Student: The target is a polymerase nucleotidyl transferase domain-containing protein from the DPANN group: MGWREDLDRFRGLVEKEYSPEKIILFGSRARGDEFTDSDVDLLIVSEKFENMSFRERMIKMQFLWEGDELLEALCYTPDEFEKKKRQFGIVKKGVEEGIAI

The starting minibinder is: SALKKKGKVTKKDAEELAKRAGKAAKKVAKEAGKSKKTVKRMERNAKEAAKRLAGKPADLFYLYGEVVERIESAKSLREKERLNRKLDRVHAIL

In silico complex, binder last:
Amino acid sequence: MGWREDLDRFRGLVEKEYSPEKIILFGSRARGDEFTDSDVDLLIVSEKFENMSFRERMIKMQFLWEGDELLEALCYTPDEFEKKKRQFGIVKKGVEEGIAI
Amino acid sequence: SALKKKGKVTKKDAEELAKRAGKAAKKVAKEAGKSKKTVKRMERNAKEAAKRLAGKPADLFYLYGEVVERIESAKSLREKERLNRKLDRVHAIL
């Protein structure tokens, strides 16, 4: 199964469990210059991440991911995301260059 | 188990899962033809990740344990290796 099919399955699971406001694919797979073993880089925004630590959120995403690639899922509440997207860094870059999925 | 009573993982339960997870990781590494050094590292990483679940919410323990069970029952080396990489990722985050 290809990474796009694995990502589509993952998205469905995240939508079911977390009702995310936003899922953004960024990095090389969004740009289209990925290698076969490149990471799958995601920003995920959900109110349901409230009361979960950042690490807990990332761990939960690892359990939902069934692809062969390394998943890098950065998970924020809406409030955290709004703050982070205004700062220089990976979230701002991901919003500017990423693809909503 | 004590996991369901408190919603938190006990040290004893985490150690029991660590033993099981380490054994599963060791078997996969050996089946994959990994060096003796890599086999030891993979076993250690699986044990450490499971031990770090002590004091964590019980659902993380159940999810980790489910992956260990999937490794134990998987029919192909490719699937076992994929599931081990998933546990390695959890360890790196913990």

Where do they meet?

Tutor: All structures and binding outcomes here are computed predictions, not measurements. The binder's third and fourth helices cover a hydrophobic patch formed by the target's helical Met58, Ile59 and Phe63. Nearby, the target offers charged Glu56 and Lys60, and an acidic loop carrying Glu66 and Asp68. Each mutant is compared with the baseline, the best design so far.

Student: What does L63K+V67I+I93V do?

Tutor: The predicted effect is strongly negative. Binder Leu63 and Val67 normally cover target Phe63, while binder Ile93 lies against target Met58 and Ile59. Added charge and a shorter side chain may spoil that packing, but no reliable pose emerges to check.

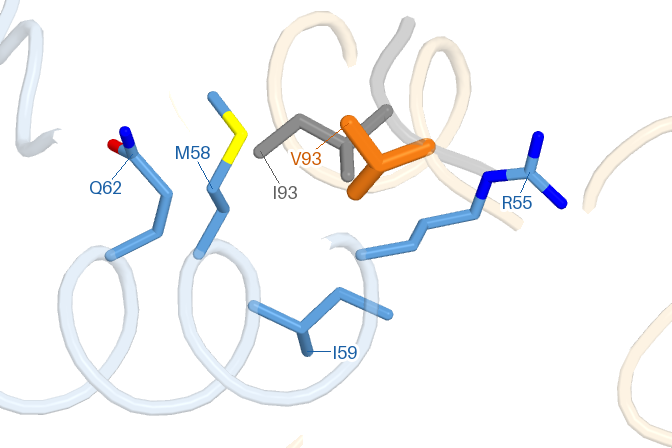
I93V beside target Arg55, Met58, Ile59 and Gln62, with the old side chain gray, the new orange and target residues blue. Dashes in these pictures mark polar contacts in a single prediction; a bond that most other predictions lack is treated as absent in the text.

Student: And L60Y+R70Y+I93E?

Tutor: It is predicted to impair binding severely, leaving the binder's placement uncertain. Tyrosine cannot keep binder Arg70's salt bridge to target Glu66, and I93E brings charge to the hydrophobic patch. Either could hurt, as could extra bulk beside target Lys60.

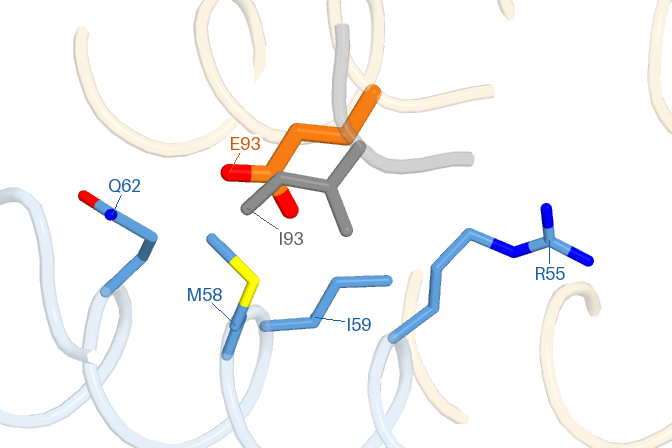
I93E beside target Arg55, Met58, Ile59 and Gln62.

Student: How does P57H+R82I fare?

Tutor: The modelled interaction gets weaker. Binder His57 adds a hydrogen bond to target Glu56, but binder Ile82 loses arginine's salt bridge and backbone hydrogen bond to target Glu66. That loss probably outweighs the gain.

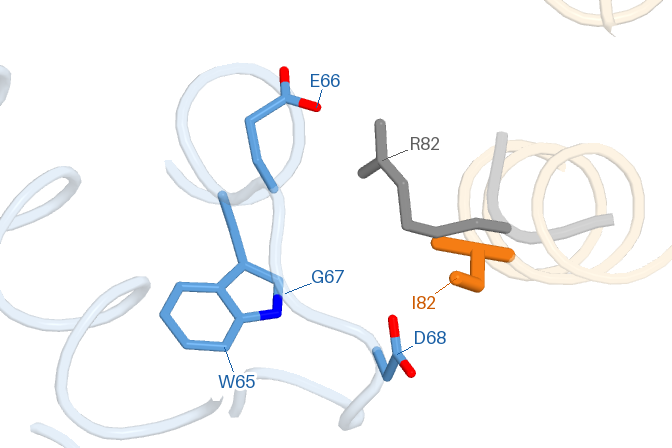
R82I beside target Trp65, Glu66, Gly67 and Asp68.

Student: What about R82Q+R89P?

Tutor: It is computed to be highly unfavorable, with no dependable pose. Glutamine removes a positive charge facing the acidic loop. Proline replaces binder Arg89, which rests on target Gln62 and Leu70, and may also distort the fourth helix.

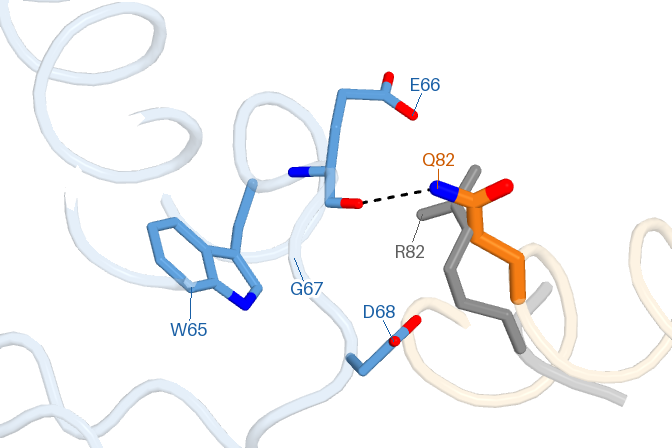
R82Q beside target Trp65, Glu66, Gly67 and Asp68.

Student: And P57Y+R82Y+R85N?

Tutor: This is predicted to destabilize the complex. Binder Tyr57 still touches target Glu56, and binder Tyr82 hydrogen-bonds to target Trp65's backbone. However, binder positions 70, 82, 85 and 86 lose their salt bridges to the acidic loop, suggesting that neutral contacts compensate poorly.

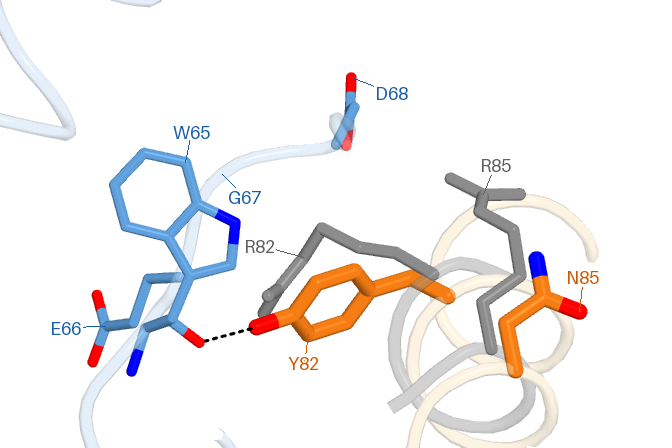
R82Y+R85N beside target Trp65, Glu66, Gly67 and Asp68.

Student: What happens with L60T+R85K+I93L?

Tutor: The predicted effect is positive, and this becomes the baseline. Binder Leu93 holds target Met58 and Ile59, though the backbone hydrogen bond to target Arg55 disappears. Binder Thr60 and Lys85 merely graze the target, giving up packing and a salt bridge, respectively. These thinner contacts don't explain the gain.

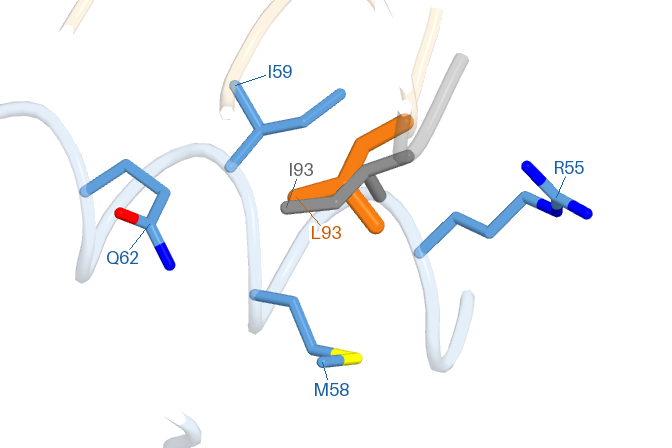
I93L beside target Arg55, Met58, Ile59 and Gln62.

Student: How about D59Q+K86T+V90A?

Tutor: The modelled interaction gets much weaker, with no trustworthy pose. In the baseline, binder Asp59 pairs with target Lys60, and binder Val90 touches target Phe63. Binder Lys86 bonds to the backbone of target Gln62, Phe63 and Trp65, probably beyond threonine's reach. Any of these losses could matter.

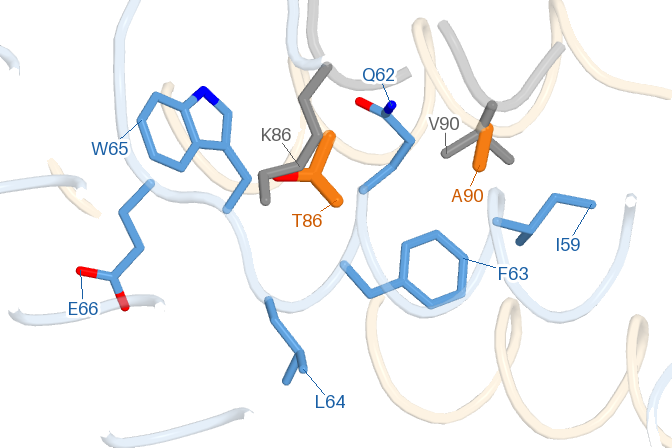
K86T+V90A beside target Ile59, Gln62, Phe63, Leu64, Trp65 and Glu66.

Student: And R82H+K86Q+L94F?

Tutor: It is predicted to destabilize the complex greatly, and its arrangement is unresolved. Binder Leu94 only brushes target Ile59, whereas binder Arg82 and Lys86 both bond to the target's backbone. Losing those long, positive donors is a plausible cause, though neither is isolated.

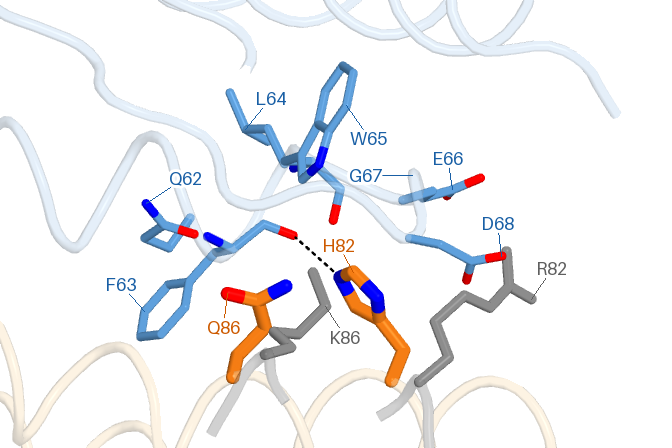
R82H+K86Q beside target Gln62 through Asp68.

Student: What does L63W+R78K do?

Tutor: The predicted effect is negative. Binder Trp63 keeps target Phe63 but loses target Lys60, and binder Lys78 drops arginine's salt bridge to target Asp68. Binder Val67 and Lys86 lose contacts too, perhaps because the bulky ring shifts the fit.

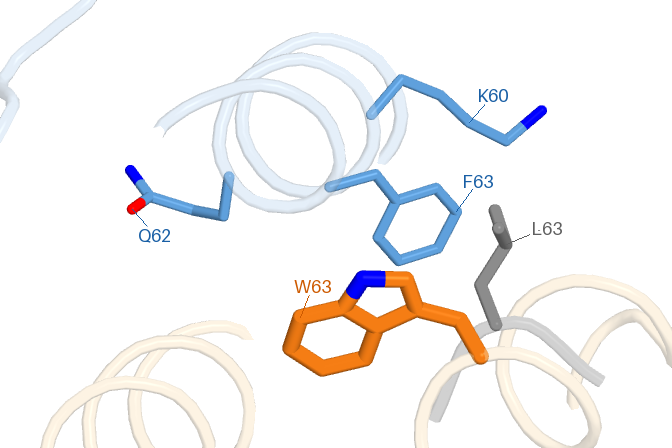
L63W beside target Lys60, Gln62 and Phe63.

Student: And K56Y+L63Q?

Tutor: It is predicted to improve binding, so both mutations join the baseline. Binder Tyr56 rests on target Glu56, where lysine has no lasting contact. Binder Gln63 preserves leucine's packing against target Lys60 and Phe63 and adds a hydrogen bond to that lysine. An amide seems suited to this boundary between charged and hydrophobic surfaces, though either mutation could drive the gain.

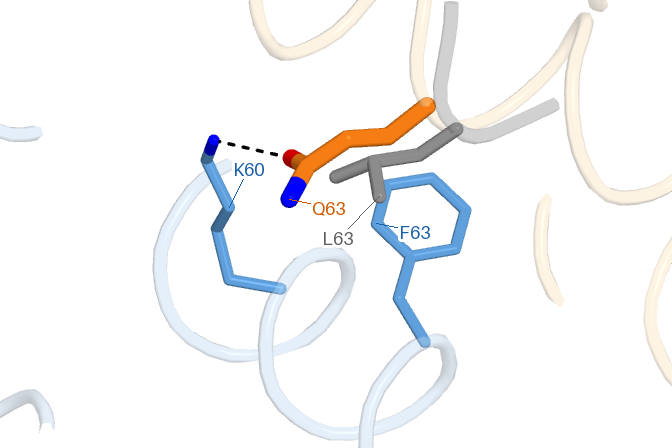
L63Q beside target Lys60 and Phe63.

Student: What about T10S+Y62R+V90I?

Tutor: The modelled interaction gets stronger, and all three carry forward. Binder Val90 touches only target Ile59 in the preceding baseline, while the larger isoleucine also reaches target Gln62 and Phe63. Binder positions 10 and 62 make no persistent contact before or after, so fuller packing is the likeliest explanation, though unproven.

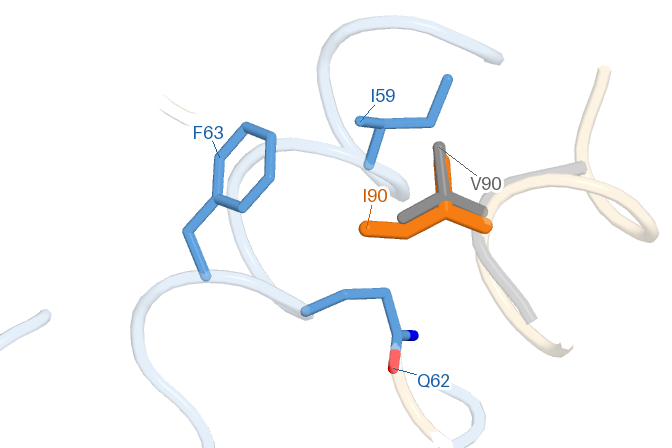
V90I beside target Ile59, Gln62 and Phe63.

Student: How does P57Q+R70Q+R89M fare?

Tutor: It is computed to be very unfavorable, without a credible pose. In this baseline, binder Arg89 bonds to target Leu71's backbone and pairs with target Glu72, while binder Arg70 pairs with target Glu66. Neutral replacements cannot make those salt bridges, and binder Pro57's packing against target Glu56 may suffer too.

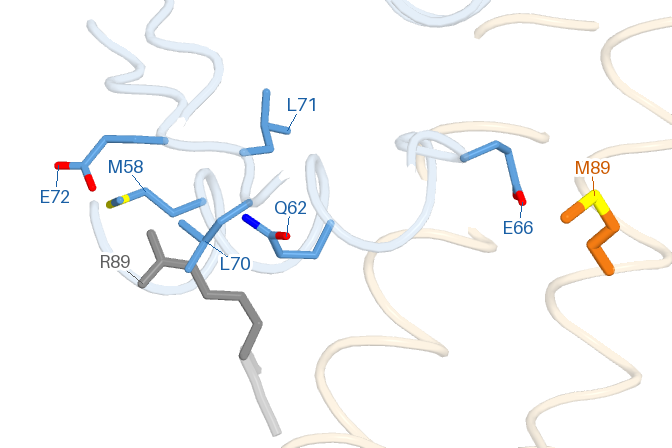
R89M, overlaid on the baseline's pose, beside target Met58, Gln62, Glu66, Leu70, Leu71 and Glu72.

Student: And R78Y+K86S?

Tutor: This mutant is predicted to impair binding. Binder Tyr78 trades a salt bridge with target Asp68 for a hydrogen bond and packing. Binder Ser86 loses lysine's bonds to the backbone of target Gln62 and Trp65, presumably because it is too short.

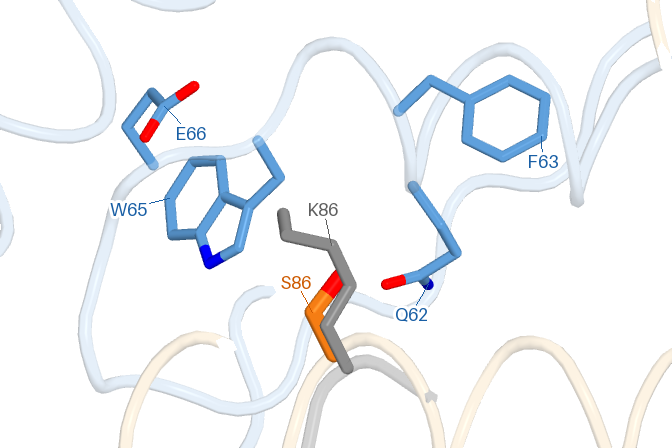
K86S beside target Gln62, Phe63, Trp65 and Glu66.

Student: What happens with L53I+I90M?

Tutor: The modelled interaction gets weaker. Binder position 53 stays marginal, and binder Met90 touches the same residues as isoleucine, so direct contacts explain little. Binder Gln63, Tyr64 and Arg89 each lose some packing, hinting at an altered fit.

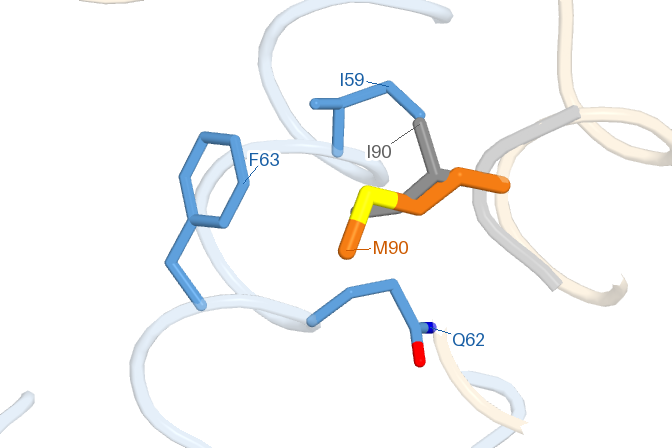
I90M beside target Ile59, Gln62 and Phe63.

Student: How about Q63E+K85R+L93I?

Tutor: The predicted effect is about neutral, so the baseline stays. Binder Glu63 swaps a hydrogen bond for a salt bridge to target Lys60, binder Arg85 only skims target Asp68, and binder Ile93 adds packing against target Arg55. Together they bring no clear advantage.

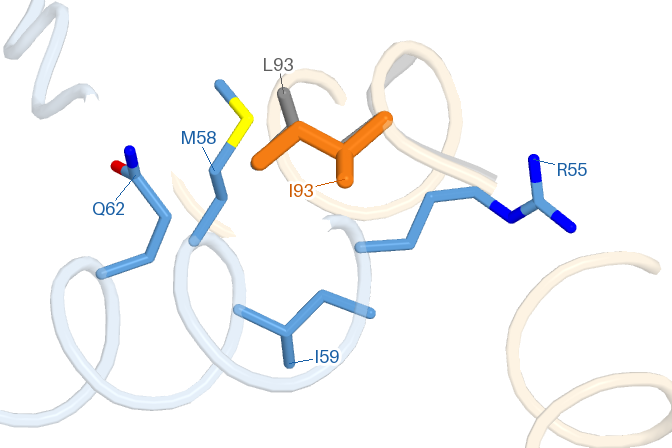
L93I beside target Arg55, Met58, Ile59 and Gln62.

Student: And Y56F+D59E?

Tutor: Predicted binding is essentially unchanged, and neither mutation is kept. Binder Phe56 lies against target Glu56 and Ile59 just as tyrosine does, suggesting the hydroxyl is dispensable. Binder Glu59 loses aspartate's salt bridge to target Lys60, apparently at little cost in this pairing.

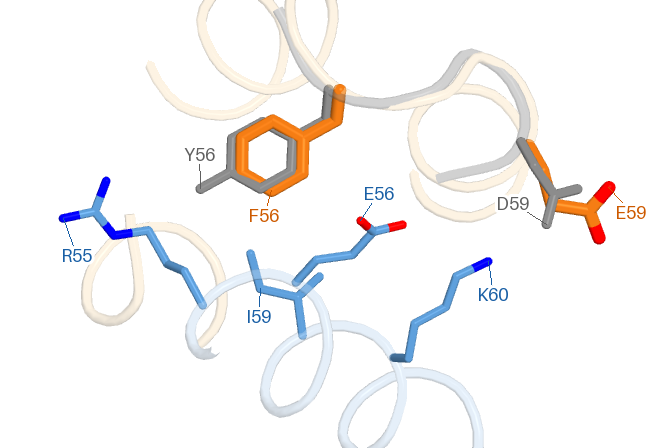
Y56F+D59E beside target Arg55, Glu56, Ile59 and Lys60.

Student: Which design comes out best overall?

Tutor: The one carrying T10S+K56Y+L60T+Y62R+L63Q+R85K+V90I+I93L. It is predicted to bind far better than the start, with a confidently modelled interface. Its sequence is: SALKKKGKVSKKDAEELAKRAGKAAKKVAKEAGKSKKTVKRMERNAKEAAKRLAGYPADTFRQYGEVVERIESAKSLREKERLNKKLDRIHALL

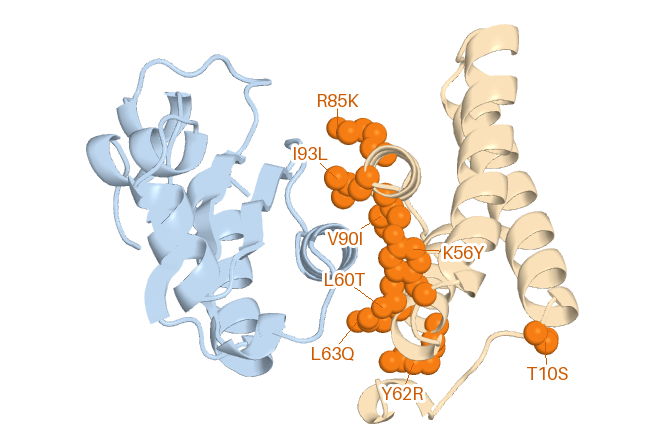
The final complex, with the target pale blue, the binder pale orange and side chains that differ from the start as orange spheres.

Student: So what does this target want from a binder?

Tutor: The predictions favor branched hydrophobic side chains, binder Ile90 and Leu93, over target Met58, Ile59 and Phe63, with binder Tyr64 and Val67 also covering that phenylalanine. Toward target Glu56 and Lys60, they favor an aromatic ring at binder position 56 and hydrogen-bonding groups such as binder Thr60 and Gln63.

They also favor long, positive side chains. Binder Arg70, Arg78 and Arg82 meet the acidic loop, binder Lys86 reaches the target's backbone, and binder Arg89 pairs with target Glu72. Mutants that neutralize these fare worse, as do those with proline at binder position 89, lysine or tryptophan at 63, alanine or methionine at 90, or valine or glutamate at 93. Those are the choices to avoid, although every mutation comes with others, so each preference remains an inference.